A protruding loop of glycine, proline and lysine poses a mixed chemical problem: it offers exposed backbone and small nonpolar surfaces alongside flexible positive charges, while the neighbouring strands carry aliphatic, polar and charged side chains. Such a site, on a cupin domain-containing protein from an unclassified Pseudoxanthomonas, was the target of an antibody Fv. Binding was never measured, and all structures and outcomes here came from computational prediction.

Target sequence: MHRNVFLAAGALAIAVSVSSSAQDLVKTAGSGAKVILENDQVRVIELTVAPGKSTGTHTHGDHIIYFLTPGEALLTGPGKKPERRNIPQGHIEWASPVTHDTVNAGSAETRTLIIELKKPES

Starting Fv: VH: EVKLEESGGGLVQPGGSMKLSCVASGITVSDAESSWVRQSPEKGLEWVAEIDKKSNNSATHYAASVKGRFTISRDDSKSSVYLQMNNLRPEDTGIYYCTTVDDSSEEGMYWGQGTSLTVSS VL: DIVLTQSPASLAVSLGQRATISCRASESVDLLGVSFLNWFQQRPGQPPKLLIYAASNLNSGVPARFSGSGSGTDFSLNIHPMEEDDTAMYFCQQIVTDHTTFGGGTKLEIK

This is the structural model for those sequences.
Amino acid sequence: MHRNVFLAAGALAIAVSVSSSAQDLVKTAGSGAKVILENDQVRVIELTVAPGKSTGTHTHGDHIIYFLTPGEALLTGPGKKPERRNIPQGHIEWASPVTHDTVNAGSAETRTLIIELKKPES
Amino acid sequence: EVKLEESGGGLVQPGGSMKLSCVASGITVSDAESSWVRQSPEKGLEWVAEIDKKSNNSATHYAASVKGRFTISRDDSKSSVYLQMNNLRPEDTGIYYCTTVDDSSEEGMYWGQGTSLTVSS
Amino acid sequence: DIVLTQSPASLAVSLGQRATISCRASESVDLLGVSFLNWFQQRPGQPPKLLIYAASNLNSGVPARFSGSGSGTDFSLNIHPMEEDDTAMYFCQQIVTDHTTFGGGTKLEIK
């Protein structure tokens, strides 16, 4: 139940799913998230986060993360103790579905690409 | 579905030893932080020990009240977490819960049903 | 160690009303603007269940009538409307340090 196309929520409005659209990154990150490409297969979001700020708690399906800048992140999640992670510029990783919030723990603005994979409708 | 099942509790005399086991299913224990938390009427909930995920070098930490007497460990091939408890004291009496925190799941944190330990002469 | 003091120790609330439970930490549990403070529910004979993490985030599957608030040293768990299934012990926990600690608990019951 998650999507920016709930206006086109025709026959598939289902089954309906999710308060996860409830927790969409574009919504939680506000002006720090810009959709730069979208089609039936992918959505690409450019994410900008100032020092000390976060994206808000949000949920992803399968996605790729590409780091346009280096960064230091404070990771949060259910029951999770503080975990700081240093990430070099150009780092790319595959990520499974997750609900999380990430704080920019560094001294500089970070920029990343979030490439969300859409499941084809069959 | 993630399930944690503790075993190995029972009655033991002061100064004795006991080993608790926690078998996890539905989770890869090397990717999770695992802990033991105990509960008694007198002290309530009390964290005892933790072992971090393998990517954080399986680092271990202990509450001051058990350091030097208890050892947490993990066997990835048996999907199990252990707590070796030596030189037991009456103050160690309680229900011992196994917990995990898994970054890759929506619920994130799981608890077992607990195993009872009584340290008494 | 960071001491967590819960109040009240016991609380009776009528069905449909608001229950509020307080947790005060002896020192800040914040790191980089995040409060590392959890709330747990424990029904009789069951292990604790995580309700709220990072002070205000509802864990998956937890009803929206639960909410958490606060930062630094002062935190609250709020239940509105109160339902029969909410009769339980409630604990706060800080996880900002390696030596995590729990509050003493609050017994909540229907009046």
């Amino acid at each position: 139940m998650h999507r920016n196309v709930f206006l086109a929520a025709g026959a598939l409005a289902i089954a309906v799913s999710v308060s996860s659209s409830a927790q969409d990154l574009v919504k939680t990150a506000g002006s720090g998230a810009k959709v730069i490409l979208e089609n039936d297969q992918v959505r690409v979001i450019e994410l900008t986060v100032a020092p000390g700020k976060s994206t808000g708690t949000h949920t992803h399906g399968d996605h790729i993360i590409y780091f346009l800048t280096p960064g230091e992140a404070l990771l949060t999640g259910p029951g999770k103790k503080p975990e700081r992670r240093n990430i070099p510029q150009g780092h790319i990783e595959w990520a499974s579905p997750v609900t999380h919030d990430t704080v920019n723990a560094g001294s500089a603005e970070t920029r990343t690409l979030i490439i969300e994979l859409k499941k084809p409708e069959s | 579905e993630v399930k944690l099942e503790e075993s190995g509790g029972g009655l033991v005399q002061p100064g004795g030893s006991m080993k608790l086991s926690c078998v996890a299913s539905g989770i890869t224990v090397s990717d999770a932080e695992s802990s033991w938390v105990r509960q008694s009427p007198e002290k309530g909930l009390e964290w005892v020990a933790e072992i971090d995920k393998k990517s954080n070098n399986s680092a271990t930490h202990y509450a001051a009240s058990v350091k030097g007497r208890f050892t947490i460990s993990r066997d990835d091939s048996k999907s199990s977490v252990y707590l070796q408890m030596n030189n037991l004291r009456p103050e160690d009496t309680g229900i011992y819960y196994c917990t995990t925190v898994d970054d890759s799941s929506e619920e994130g944190m799981y608890w077992g049903q607990g195993t009872s330990l009584t340290v008494s002469s | 160690d960071i001491v967590l003091t819960q109040s009240p120790a016991s609380l009776a609330v009528s069905l449909g009303q608001r229950a509020t439970i307080s947790c005060r930490a002896s020192e800040s549990v914040d790191l980089l603007g995040v409060s590392f403070l959890n709330w747990f529910q424990q029904r009789p004979g069951q292990p604790p269940k995580l309700l709220i993490y990072a002070a205000s985030n509802l864990n998956s599957g937890v009803p929206a009538r639960f909410s958490g608030s606060g930062s630094g040293t002062d935190f609250s768990l709020n239940i509105h409307p109160m339902e029969e299934d909410d009769t339980a012990m409630y604990f706060c926990q800080q996880i900002v340090t390696d030596h995590t600690t729990f509050g003493g608990g609050t017994k909540l019951e229907i009046k």

Binder residues are labelled VH or VL, and unlabelled residues belong to the target. Numbering is sequential along each chain. Each variant was built on and compared with the reference, the best design up to that point.

## Variant 1

With VH E33Y/M109F and VL N59W in place, the binder was predicted to fall far short of the reference. VH E33 had lain against K81 and formed a salt bridge with it, whereas VH M109 and VL N59 only grazed the loop around P78. The variant could not be placed reliably, so lost charge pairing and added aromatic bulk remained inseparable as possible causes.

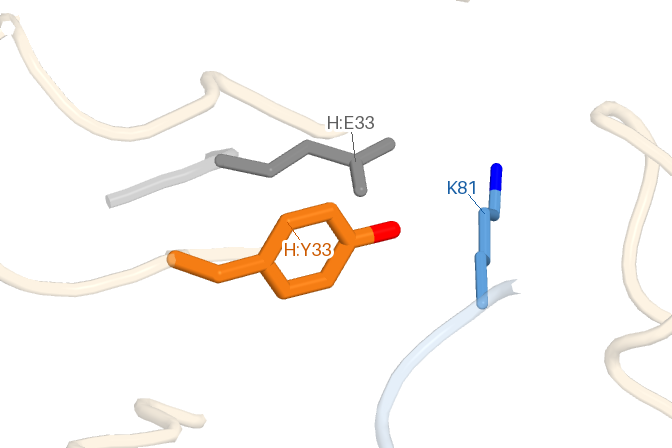
VH E33Y beside K81, with the old side chain gray, the new one orange and target residues blue. Throughout, dashed lines are the polar contacts of just the one model drawn; the discussion ignores those that don't recur across predictions.

## Variant 2

The expected effect of VL F36Y/I95L on affinity was negligible. In CDR-L1, tyrosine covered L74, T76, K81 and P82, as phenylalanine had. In CDR-L3, leucine kept K80 and K81 but lost G79, which VH M109 now contacted. These conservative changes apparently only redistributed the packing, and neither was kept.

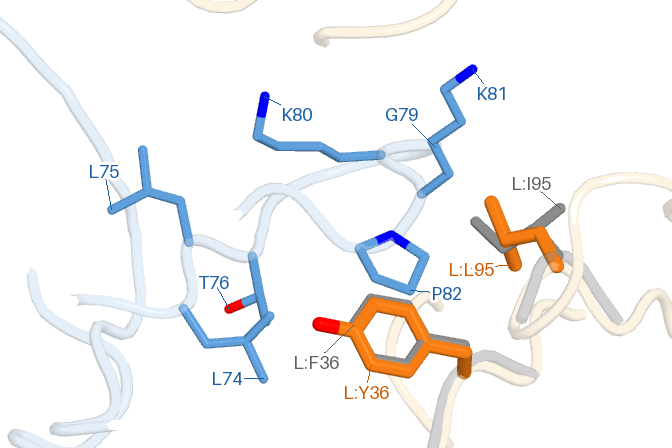
VL F36Y/I95L near L74, T76 and G79 to P82.

## Variant 3

For VH E107K and VL H99I, predicted binding was essentially unchanged. VH 107 in CDR-H3 only brushed P78 with either charge, and VL 99 in CDR-L3 had no persistent target contact before or after. Their peripheral location probably explained the tolerance, and the reference stood.

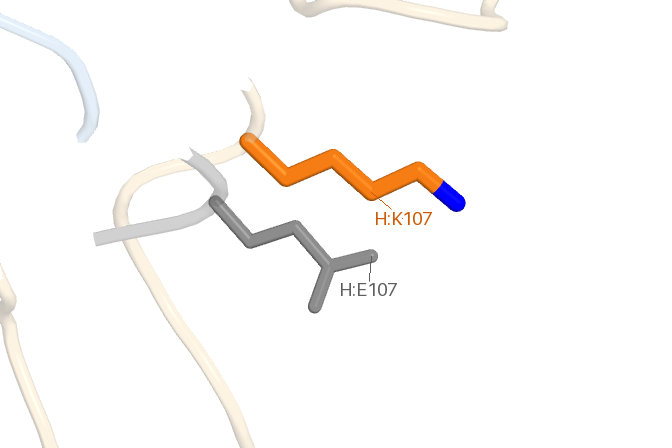
VH E107K, with no target residue close enough to be drawn.

## Variant 4

Adding VL L31D/Y53W was predicted to tighten binding. In CDR-L1, aspartate gave up leucine's contact with P82, rested against L74 and formed a salt bridge with R84. At framework position VL 53, the larger tryptophan ring kept G77 and P78 and extended to T57, T76 and H100. VL L32 also gained V103. Charge pairing and wider coverage could each have helped, and the variant became the reference.

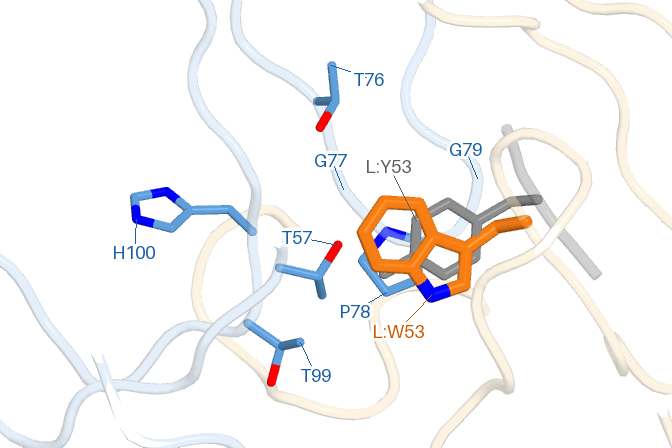
VL Y53W near T57, T76 to G79, T99 and H100.

## Variant 5

VH S105P and VL F36V rendered the binder more potent in the model. Proline lay against P97, which serine had only skimmed, and may have stiffened CDR-H3. Valine kept only P82 from phenylalanine's broad footprint, so that ring was evidently dispensable here. Elsewhere, VL D98 gained a salt bridge with K81, and like-charge approaches of VH K53 to K80 and VH D103 to E83 disappeared, although VH D103 also lost its packing against K80. Both changes were carried forward, their contributions unresolved.

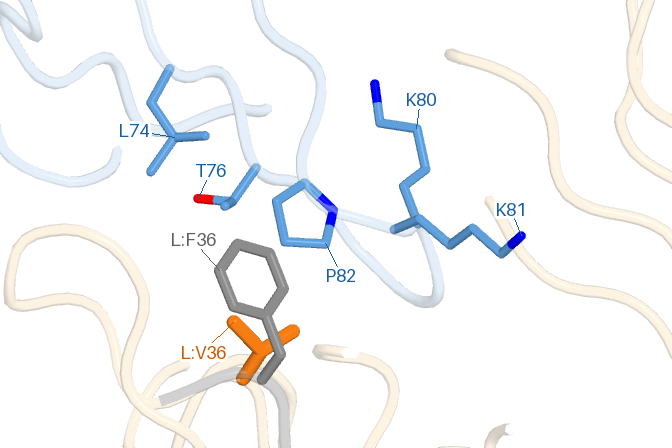
VL F36V near L74, T76 and K80 to P82.

## Variant 6

VH V101S/M109N came next, and predicted affinity was maintained. In CDR-H3, serine exchanged valine's nonpolar contact with G79 for a hydrogen bond to its backbone, while still lying against K80. Asparagine at VH 109 remained marginal, and VH E33 gained contact with K80 and a hydrogen bond to the K81 backbone. Polar contacts seemed to replace packing without net benefit, and the reference was retained.

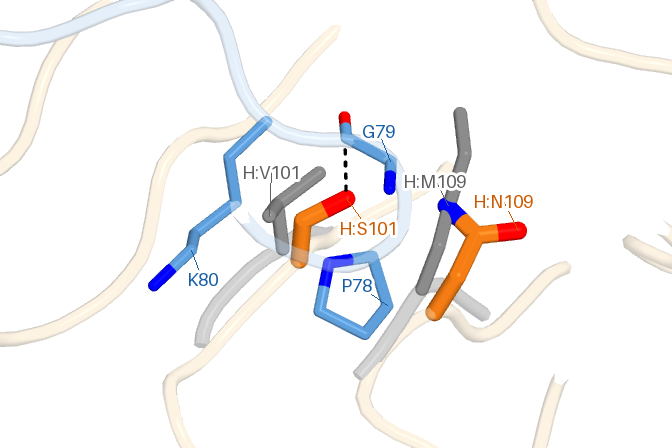
VH V101S/M109N beside P78, G79 and K80.

## Variant 7

With VH E107V and VL V36D in place, the binder underperformed the reference in the prediction. VH 107 still only grazed P78. Aspartate stayed against P82, placing a charge on a nonpolar ring without gaining a salt bridge, a plausible cost. VL I95 also traded G79 and K80 for P82, and VH K53 lost its salt bridge with E83. The pair was discarded.

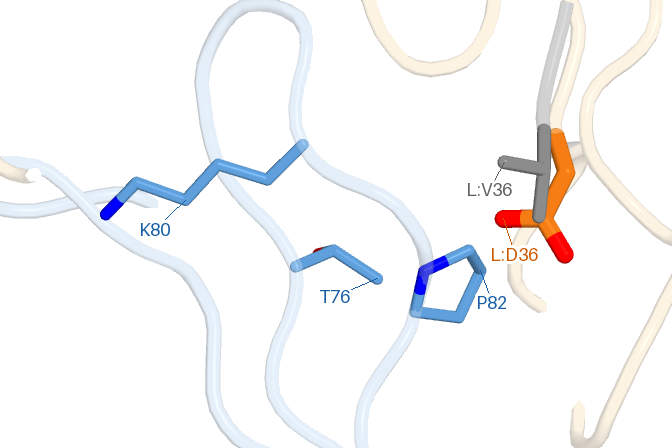
VL V36D near T76, K80 and P82.

## Variant 8

The computed effect of VL W53S/I95E on affinity was strongly detrimental, and no dependable binding arrangement emerged. Tryptophan had covered T57, T76 to P78 and H100, and isoleucine had lain along G79 to K81. Removing both nonpolar surfaces probably left the loop poorly supported, even though glutamate was complementary in charge to the lysines.

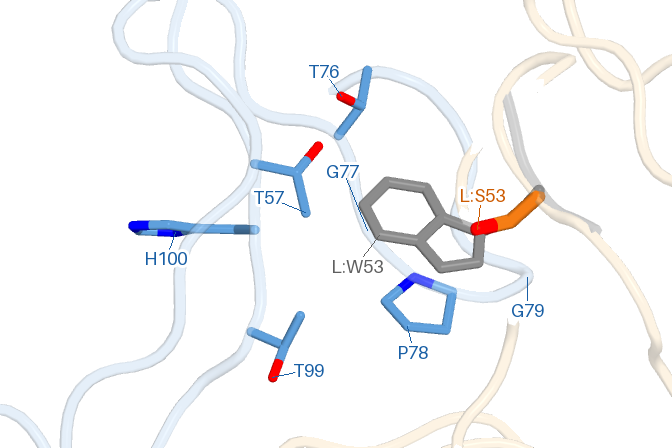
VL W53S laid onto the earlier pose, near T57, T76 to G79 and H100.

## Variant 9

For VH D103N and VL I95Y, the model gave no appreciable change in binding. Asparagine replaced the CDR-H3 salt bridge to K80 with a hydrogen bond, and tyrosine covered G79 to K81 as isoleucine had. A neutral polar partner for K80 and an aromatic surface along the loop thus appeared acceptable together, but were not adopted.

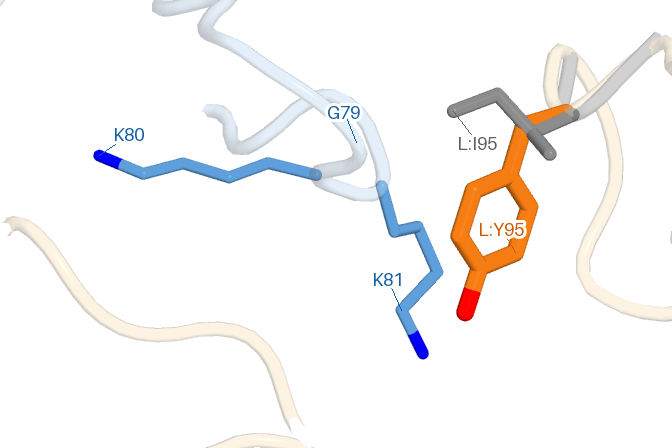
VL I95Y beside G79, K80 and K81.

## Variant 10

Adding VL W53Y/S60Y was expected to leave binding about the same. The restored tyrosine kept T57, G77 and P78 but lost T76 and H100, while VL 60 in CDR-L2 made no lasting contact in either form. Tryptophan's extra reach therefore seemed unnecessary, hinting that VL L31D had mattered in variant 4, although neither change was tested alone. The reference kept tryptophan.

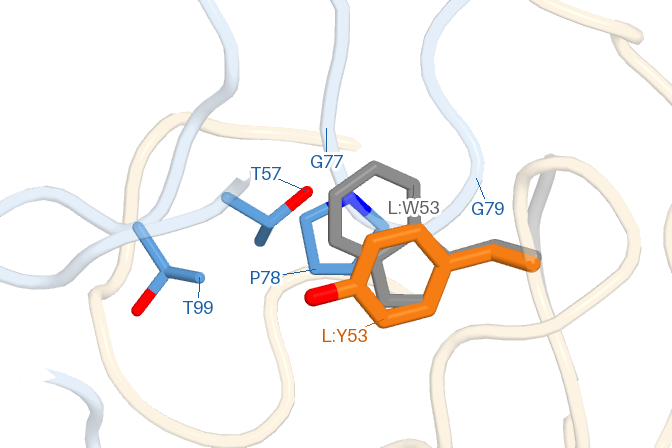
VL W53Y near T57, G77 to G79 and T99.

## Variant 11

VH E50S/N56K/D102E rendered the binder more potent by prediction. The changed residues explained little directly: serine lost the CDR-H2 salt bridge to K81, lysine only brushed E83 as asparagine had, and glutamate lost a faint contact with K80. However, VH D52 took over pairing with K81, and VH S104 formed a backbone-to-backbone hydrogen bond with T99. The gain may have arisen from this rearrangement, despite VH K53 again approaching the like-charged K80. All three changes entered the reference.

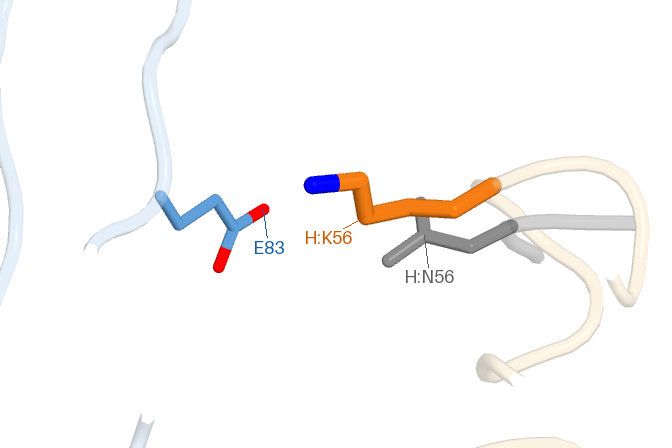
VH N56K beside E83.

## Variant 12

VH E107F and VL V34I were then introduced, and predicted affinity worsened. Phenylalanine lost even the slight contact with P78. In CDR-L1, isoleucine settled against V103, where valine had only skimmed T76, D101 and V103. Meanwhile, VH S104 and VH P105 lost their hydrogen bonds with T99, and VH P105 left V98. Loosening CDR-H3 from this strand plausibly outweighed the new packing, and neither change was kept.

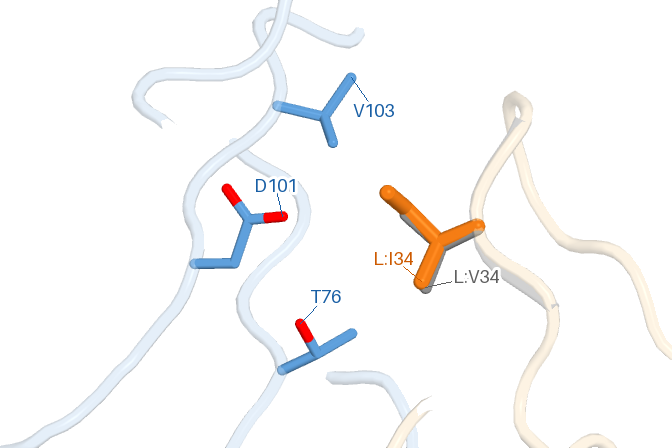
VL V34I near T76, D101 and V103.

## Variant 13

With VL V34P/I95L in place, the binder was predicted to underperform the reference. Proline contacted L74 and V103, and VL W53 regained T76, but VL L32 lost V103 and leucine at VL 95 retained only K81. Since VL I95L had been tolerated in variant 2, either proline or the changed surroundings may have been responsible. The reference stood.

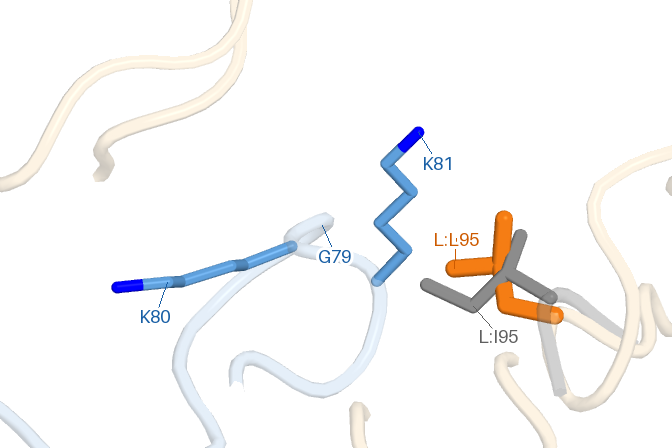
VL I95L beside G79, K80 and K81.

## Variant 14

The modelled effect of VH S104F and VL W53I on affinity was severely detrimental, leaving no trustworthy model of the complex. Serine had bonded to T99 through its backbone, and tryptophan had covered T57, G77 and P78. Phenylalanine might have crowded the backbone pairing, or branched isoleucine might have been a poor substitute for a flat ring. Both changes were dropped.

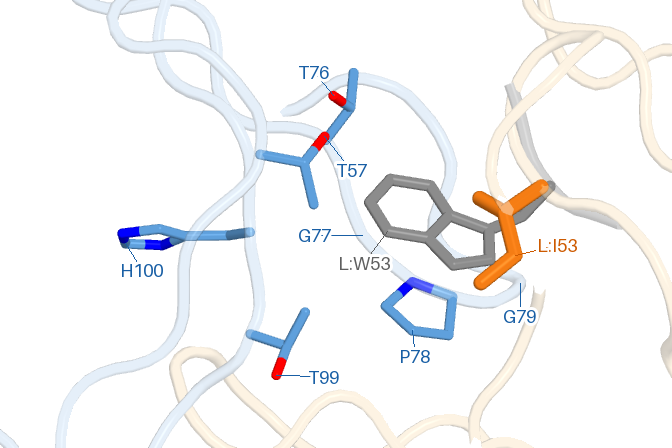
VL W53I laid onto the earlier pose, near T57, T76 to G79 and T99.

## Preferences of the site

Variant 11 was the best design overall, with a confidently modelled interface and far better predicted binding than the start. It carried VH E50S/N56K/D102E/S105P and VL L31D/F36V/Y53W.

Final Fv: VH: EVKLEESGGGLVQPGGSMKLSCVASGITVSDAESSWVRQSPEKGLEWVASIDKKSKNSATHYAASVKGRFTISRDDSKSSVYLQMNNLRPEDTGIYYCTTVEDSPEEGMYWGQGTSLTVSS VL: DIVLTQSPASLAVSLGQRATISCRASESVDDLGVSVLNWFQQRPGQPPKLLIWAASNLNSGVPARFSGSGSGTDFSLNIHPMEEDDTAMYFCQQIVTDHTTFGGGTKLEIK

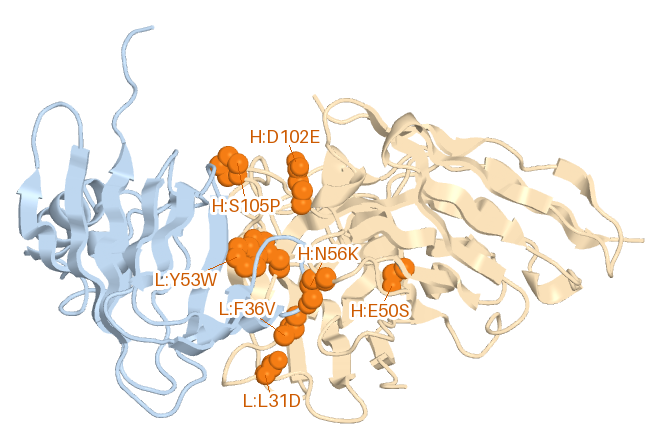
The final complex, with the target pale blue, the binder pale orange and side chains differing from the start as orange spheres.

The predictions favored charge pairing around a nonpolar cradle for the loop. Carboxylates at VH 33, VH 52 and VL 98 met K81, VL D31 met R84, and VH K53 met E83. K80 accepted aspartate or asparagine at VH 103. The cradle suited tryptophan or tyrosine at VL 53 over G77 and P78, isoleucine or tyrosine at VL 95 along G79 to K81, and an uncharged side chain such as valine at VL 36 against P82. Alongside it, VL L32 covered L74, V103 and A105, while VH S104 and VH P105 held the stretch from P97 to T99.

The predictions disfavored variants that removed the ring from VL 53, put acids at VL 36 or VL 95, placed bulky aromatics at VH 33 or VH 104, replaced VL V34, or made VH 107 hydrophobic. Each such change came with at least one other, so these cautions applied most firmly to the combinations tested.